Target, the addiction module toxin RelE from Pseudomonadota: MPEKKPLEWSPRAQRNIESIRDYIAVDNPVAAQSVLGEIRRVAESLRNFPMMGHAGERVGTRELVLSKYPYTLIYRLTPKKIGIVAVTHQSRKYLS

Starting binder, a nanobody: EVQLVESGGGLVQAGGSLRLSCVASGIIDSDDDMAWYRQPPGNERDWVATIIKYLTFYADSVKGRFTVSRDNAKNTLYLQMNSLEPEDTATYYCWDNANNIWGQGTLVTVSS

Predicted complex (target, then binder):
Amino acid sequence: MPEKKPLEWSPRAQRNIESIRDYIAVDNPVAAQSVLGEIRRVAESLRNFPMMGHAGERVGTRELVLSKYPYTLIYRLTPKKIGIVAVTHQSRKYLS
Amino acid sequence: EVQLVESGGGLVQAGGSLRLSCVASGIIDSDDDMAWYRQPPGNERDWVATIIKYLTFYADSVKGRFTVSRDNAKNTLYLQMNSLEPEDTATYYCWDNANNIWGQGTLVTVSS
Repeated sequence: MPEKKPLEWSPRAQRNIESIRDYIAVDNPVAAQSVLGEIRRVAESLRNFPMMGHAGERVGTRELVLSKYPYTLIYRLTPKKIGIVAVTHQSRKYLS
Repeated sequence: EVQLVESGGGLVQAGGSLRLSCVASGIIDSDDDMAWYRQPPGNERDWVATIIKYLTFYADSVKGRFTVSRDNAKNTLYLQMNSLEPEDTATYYCWDNANNIWGQGTLVTVSS
């Protein structure tokens, strides 16, 4: 079986999830931590299931839609690694 | 100490449906990540579907035709397979992430 690929978070993706946490935490700090934990758990699962996302709009990217949340994880799958490049909100496209 | 047992495989005509079950014996966290894989004859094992808590994800080849679900009260993972095609012929395996264990598999044969 192939070795699991390392998972890396870009600085943009890190800022994206922090913004999501802070936005939710204004009204519900417990929910903010839960959502953040779920995003990280699903991203880590890409090491086991790299094809969970669908082909992205940009060549070389894949998009993992979190169907219970309005968030999409954008990642690149290369022979050597999995890179999380962004986490976007459907109604707030400028999370950074 | 945790074992996974798949069932529900069989012979079905193209266009038909089957529902696979994977029953866990022993203690499994009801929020554990679980998945279905399949191994077509003479080929490597391919990922089919994953459930993470209540989120579901599918391989492109089965999206819209297959549905993964979990009944935590019964400690059972399901795979509902609709609109089956001969290409779906494979041994289907259930996998549990936390224990890194596989079931023994259940054979699905789809005839044309």

The site combines helical target residues, including Glu38, Arg41, Ser45 and Asn48, with a hydrophobic patch at Phe49, Met51 and Met52 and the stretch from Leu64 to Tyr69. All structures and outcomes here come from computational prediction and may differ from real binding.

Residues are numbered sequentially along each chain, not by an antibody scheme. Every mutation is in the binder, and each candidate is made from the baseline, the best design so far.

## Candidate 1

Q: In CDR2, Ile52 packs against target Arg41 and Met52, and Leu55 against target Leu66 and Lys68. Is predicted binding lower or higher after Ile52→His and Leu55→Val?

A: Much lower, with no reliable pose. A polar ring at 52 or a shorter side chain at 55 could each spoil the packing.

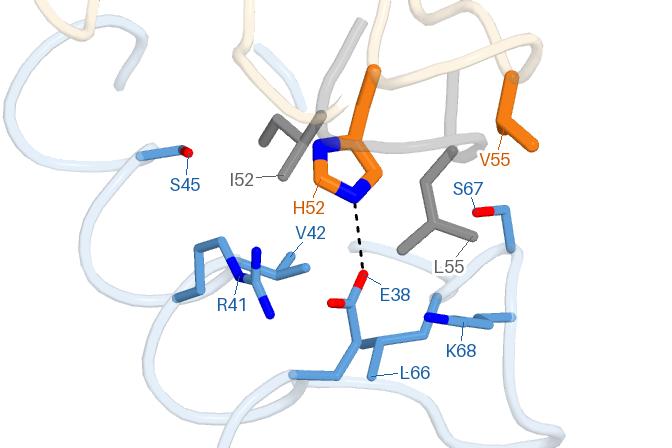
Ile52→His and Leu55→Val near target Arg41, Leu66 and Lys68, with old side chains gray, new ones orange and target residues blue. The close-ups each come from a single predicted structure, whose polar contacts are dashed; the text counts only contacts that most of the models share.

## Candidate 2

Q: Asp33 in CDR1 forms a salt bridge with target Arg41 and a hydrogen bond with target Ser45. How should Asp33→Trp rank against the baseline in predicted binding?

A: Far below it. The model cannot place the binder convincingly. Tryptophan removes the charge that pairs with the arginine and may be too bulky here.

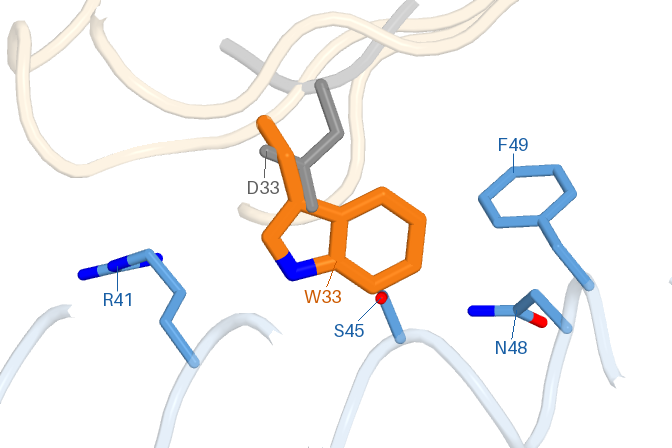
Asp33→Trp beside target Arg41, Ser45, Asn48 and Phe49.

## Candidate 3

Q: Ile52 touches target Arg41 and Met52, while Trp95 in CDR3 rests on target Asn48 and Phe49. Quick check on Ile52→Thr with Trp95→Ala: predicted gain, loss or wash?

A: A large loss, leaving the pose uncertain. Both mutations remove nonpolar surface, and either could be responsible.

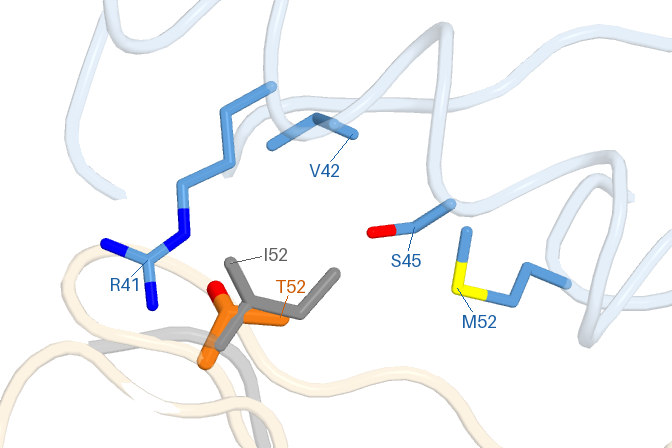
Ile52→Thr, laid onto the baseline pose, near target Arg41, Val42 and Met52.

## Candidate 4

Q: Phe57 in CDR2 lies against target Met52 and Leu64, and Trp95 against target Asn48 and Phe49. Will Phe57→Asp with Trp95→Leu let the binder engage the target more strongly?

A: No, far less strongly by prediction, and no dependable pose emerges. A charge among hydrophobic residues is probably costly, though losing the tryptophan ring may also matter.

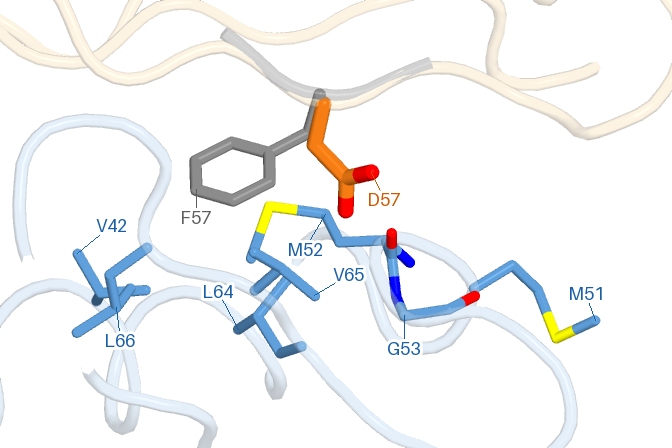
Phe57→Asp, laid onto the baseline pose, near target Met52, Leu64 and Leu66.

## Candidate 5

Q: Asp31 in CDR1 hydrogen-bonds to target Arg41 through the backbone. Is modelled binding lower or higher after Asp31→Gly?

A: Neither; it is essentially the same. Glycine keeps the backbone bond, suggesting that the aspartate side chain adds little. The baseline retains Asp31.

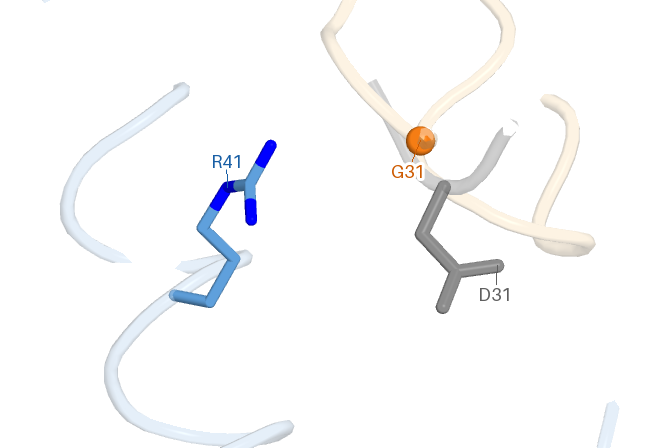
Asp31→Gly beside target Arg41.

## Candidate 6

Q: Leu55 touches target Leu66 and Lys68, while Tyr58, also in CDR2, has no consistent target contact. Where should Leu55→Phe with Tyr58→Pro rank in predicted binding?

A: Far above the baseline, and both mutations are carried forward. Phe55 keeps the leucine's partners and adds target Val42 and Tyr69. Binder Tyr54 gains a hydrogen bond to target Glu38, while binder Trp95 loses contact with target Asn48.

The larger ring plausibly fills the space between the helix and the Leu66–Tyr69 loop. Pro58 makes no lasting contact but could influence CDR2's shape, so neither mutation can take sole credit.

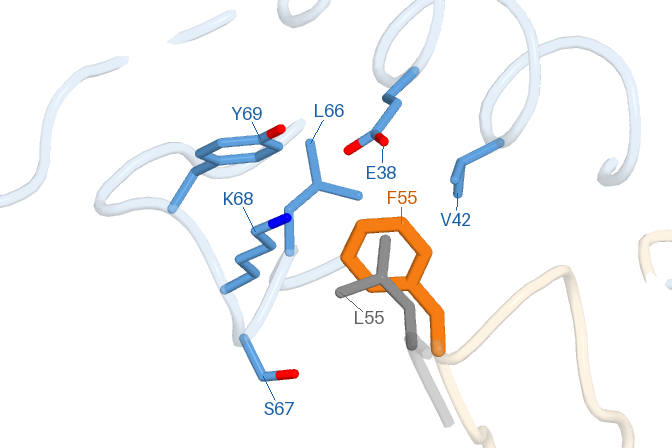
Leu55→Phe among target Val42, Leu66, Lys68 and Tyr69.

## Candidate 7

Q: Lys53 in CDR2 forms a salt bridge with target Glu38. Is Lys53→Gln a predicted gain, loss or wash?

A: A loss. Gln53 packs against target Arg41, but the salt bridge disappears, as does binder Ile52's contact with that arginine. Neutral packing apparently cannot replace the charge pair.

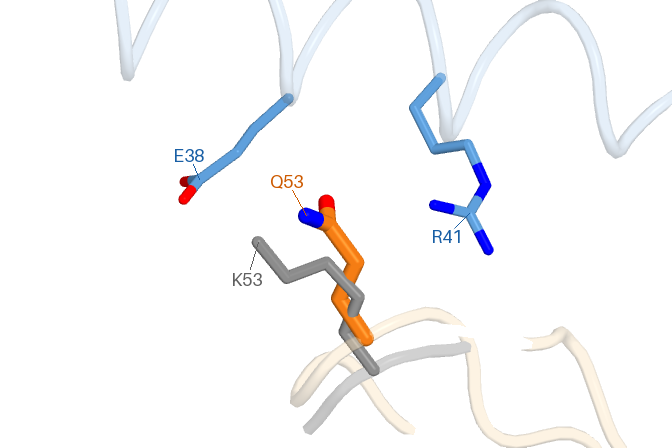
Lys53→Gln near target Glu38 and Arg41.

## Candidate 8

Q: Tyr54 in CDR2 hydrogen-bonds to target Glu38 and Lys68 and leans on that lysine. Phe57 now touches target Val42, Met52 and Leu64. Will Tyr54→Asp with Phe57→Ile strengthen engagement?

A: No, the prediction is much weaker binding, without a trustworthy pose. Two aromatic rings go at once, and the new aspartate may repel target Glu38. Their effects cannot be separated here.

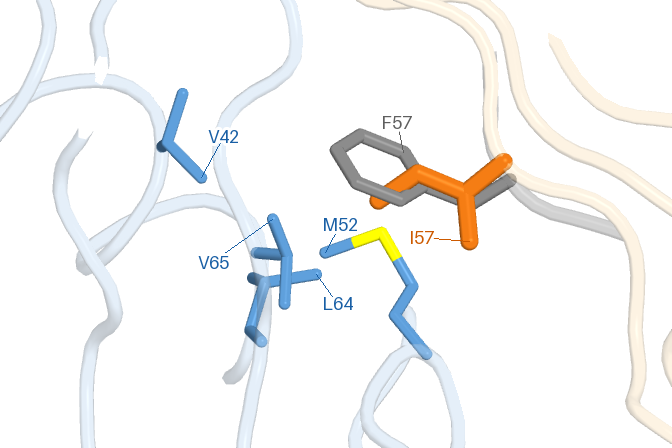
Phe57→Ile near target Val42, Met52 and Leu64.

## Candidate 9

Q: Asp31 makes its backbone bond to target Arg41, and Thr50 in CDR2 packs against target Phe49 and Met52. Is computed binding lower or higher after Asp31→Glu and Thr50→Ile?

A: Lower. Both new residues keep the same contacts, and only a contact between binder Trp102 and target Met1 is lost. The contacts offer no clear explanation.

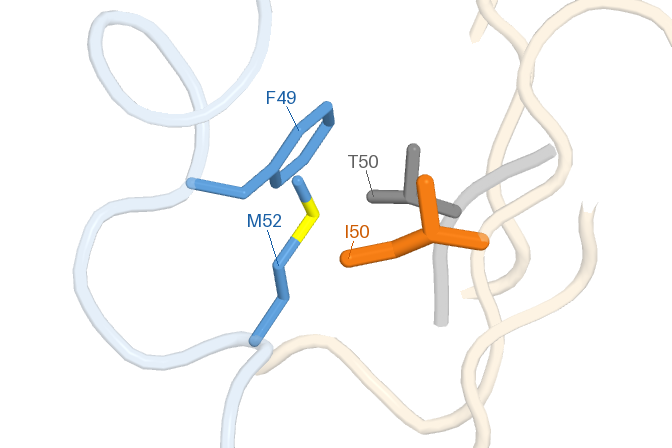
Thr50→Ile beside target Phe49 and Met52.

## Candidate 10

Q: Phe55 contacts target Val42, Leu66, Lys68 and Tyr69, and Phe57 contacts target Val42, Met52 and Leu64. How should Phe55→Ile with Phe57→Leu rank in predicted binding?

A: Far below the baseline, with the binding position unresolved. Both replacements are hydrophobic, so the likely problem is lost size or ring shape at one or both positions.

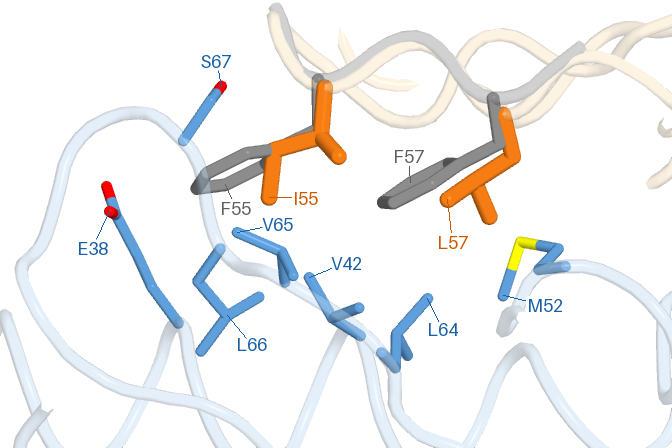
Phe55→Ile and Phe57→Leu, laid onto the baseline pose, near target Val42, Met52, Leu64 and Leu66.

## Candidate 11

Q: Asp33 pairs with target Arg41 and Ser45, and Asn97 in CDR3 hydrogen-bonds to target Asn48. Asp33→Glu with Asn97→Leu: predicted gain, loss or wash?

A: A loss. Glu33 keeps the hydrogen bond to target Ser45 but not the salt bridge, perhaps because it is too long. Leu97 only packs against target Asn48, and binder Ile52 loses contact with target Ser45. Either missing polar interaction could account for the drop.

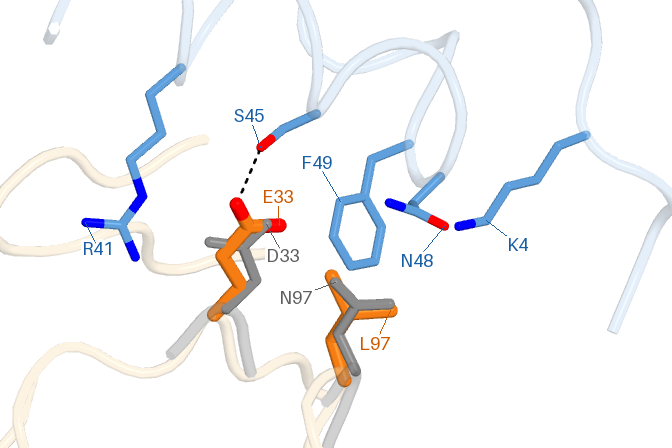
Asp33→Glu and Asn97→Leu near target Arg41, Ser45 and Asn48.

## Candidate 12

Q: Phe57 sits against target Val42, Met52 and Leu64. Will Phe57→Leu alone let the binder engage more strongly?

A: No, it is predicted to bind far less strongly, and the model finds no convincing pose. This mutation is therefore enough to explain candidate 10. The patch seems to need a broad, flat ring, which also fits the results with aspartate and isoleucine.

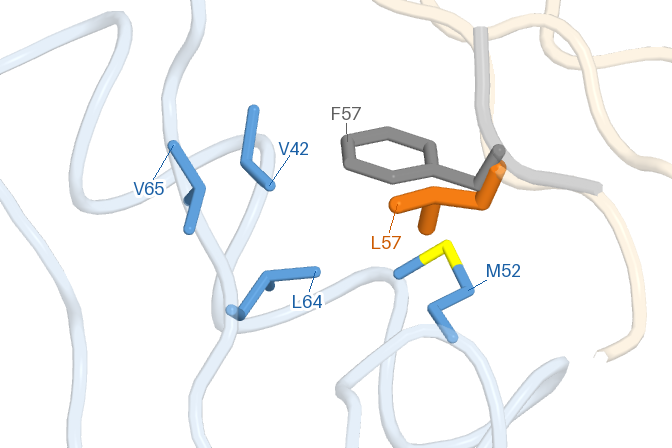
Phe57→Leu, laid onto the baseline pose, near target Val42, Met52 and Leu64.

## Candidate 13

Q: Tyr54 hydrogen-bonds to target Glu38 and Lys68 and packs along the lysine. Is expected binding lower or higher after Tyr54→Ala?

A: Lower. Ala54 makes no persistent target contact, and binder Ile52 loses its packing on target Arg41. Tyrosine probably suits this spot by offering both a ring and a hydroxyl.

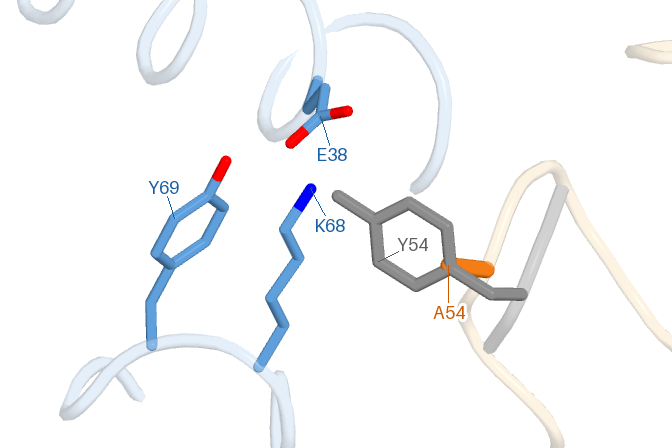
Tyr54→Ala near target Glu38, Lys68 and Tyr69.

## Candidate 14

Q: Thr50 touches target Phe49 and Met52. How should Thr50→Pro rank against the baseline in predicted binding?

A: Above it, making this the new baseline. Pro50 touches only target Phe49, but binder Ile52 gains target Val42 and binder Trp95 regains target Asn48. The bond from binder Asp33 to target Ser45 is lost, as is binder Trp102's contact with target Met1.

The compact, rigid proline may help its neighbours settle against the target. Since the Trp102 contact goes here too, its loss is a poor explanation for candidate 9.

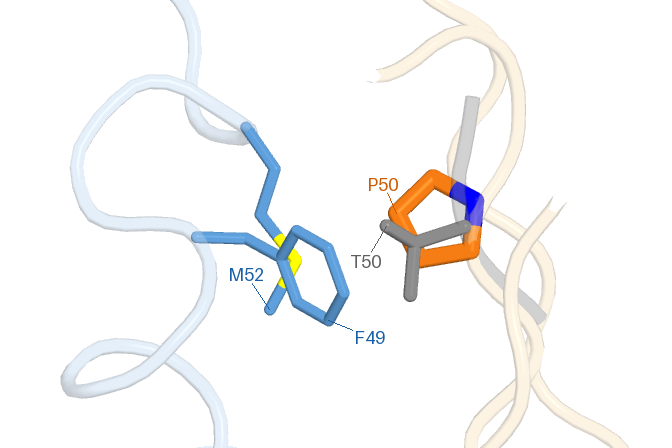
Thr50→Pro beside target Phe49 and Met52.

## Candidate 15

Q: Pro50 rests against target Phe49. Quick check on Pro50→Tyr: predicted gain, loss or wash?

A: A large loss, with no credible pose. Tyrosine is probably too big for a space that accommodates threonine or proline, and it gives up proline's backbone constraint.

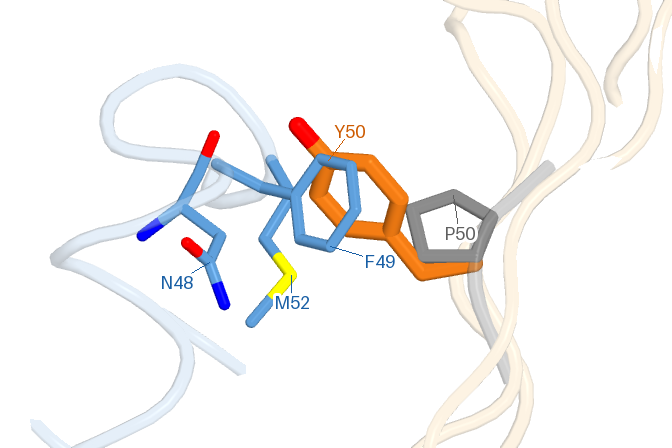
Pro50→Tyr, laid onto the baseline pose, near target Asn48, Phe49 and Met52.

## Candidate 16

Q: Asp31 has its backbone bond to target Arg41, and Ile52 packs against target Arg41, Val42, Ser45 and Met52. Will Asp31→Trp with Ile52→Glu strengthen engagement?

A: No, modelled binding is far weaker and the pose is uncertain. Glutamate would bring a charge against target Val42 and Met52. That fits the poor results with other polar residues at 52, but none was tested alone, and bulky Trp31 may contribute.

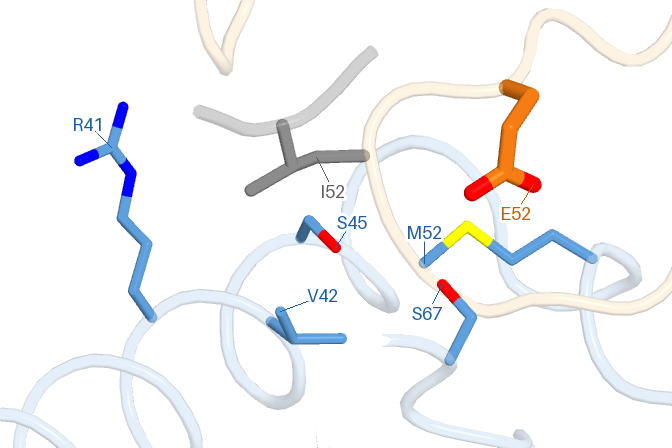
Ile52→Glu, laid onto the baseline pose, near target Arg41, Val42, Ser45 and Met52.

## Candidate 17

Q: Pro50 contacts target Phe49, and Phe55 contacts target Glu38, Val42, Leu66, Lys68 and Tyr69. Is predicted binding lower or higher after Pro50→Gly and Phe55→Pro?

A: Much lower, and the binder cannot be placed reliably. Glycine may loosen the backbone, while proline at 55 removes a well-connected ring and could distort the loop. Either might suffice.

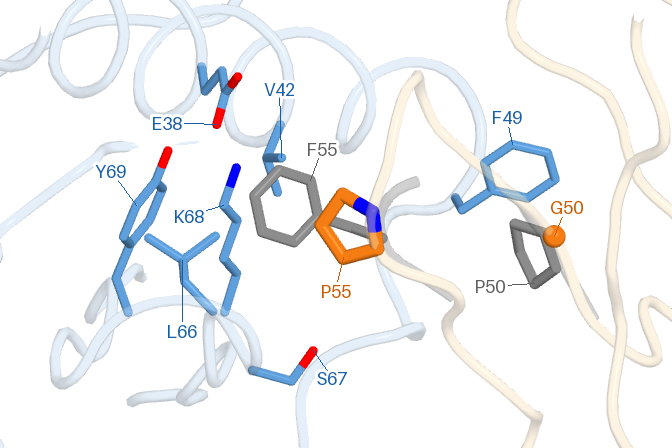
Pro50→Gly and Phe55→Pro, laid onto the baseline pose, near target Val42, Phe49, Leu66 and Tyr69.

## The best design

Candidate 14 is the best overall, carrying Thr50→Pro, Leu55→Phe and Tyr58→Pro. It is predicted to bind far better than the starting nanobody, with moderate confidence in its modelled interface.

Final sequence: EVQLVESGGGLVQAGGSLRLSCVASGIIDSDDDMAWYRQPPGNERDWVAPIIKYFTFPADSVKGRFTVSRDNAKNTLYLQMNSLEPEDTATYYCWDNANNIWGQGTLVTVSS

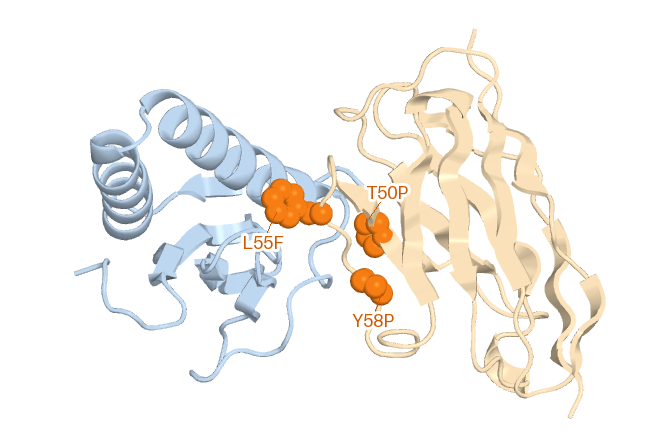
The whole final complex, with the target pale blue, the binder pale orange and the side chains that differ from the start as orange spheres.

## What this target wants

The predictions favor a hydrophobic core supplied mainly by CDR2. Binder Phe57 covers target Val42, Met52 and Leu64, and even leucine is a poor substitute. Phe55 spans target Val42 and the Leu66–Tyr69 loop, with Ile52 packing against the helix, though both were only changed alongside other positions. Position 50 does best with compact proline. Binder Ala35, Tyr37, Trp47 and Trp95 join it around target Phe49, but none of those four was tested alone.

Around this core, the predictions favor matched polar partners: binder Lys53 for target Glu38, and binder Tyr54 for target Glu38 and Lys68. Binder Asp33 facing target Arg41 and binder Asn97 facing target Asn48 also look worth keeping, on less direct evidence. Position 31 bonds through the backbone and tolerates glycine.

The predictions disfavor large aromatics at binder positions 33 and 50, removing the rings at 54 and 57, and neutralizing Lys53. Polar residues at 52 and smaller ones at 55 or 95 also look risky, although that evidence comes only from paired mutations.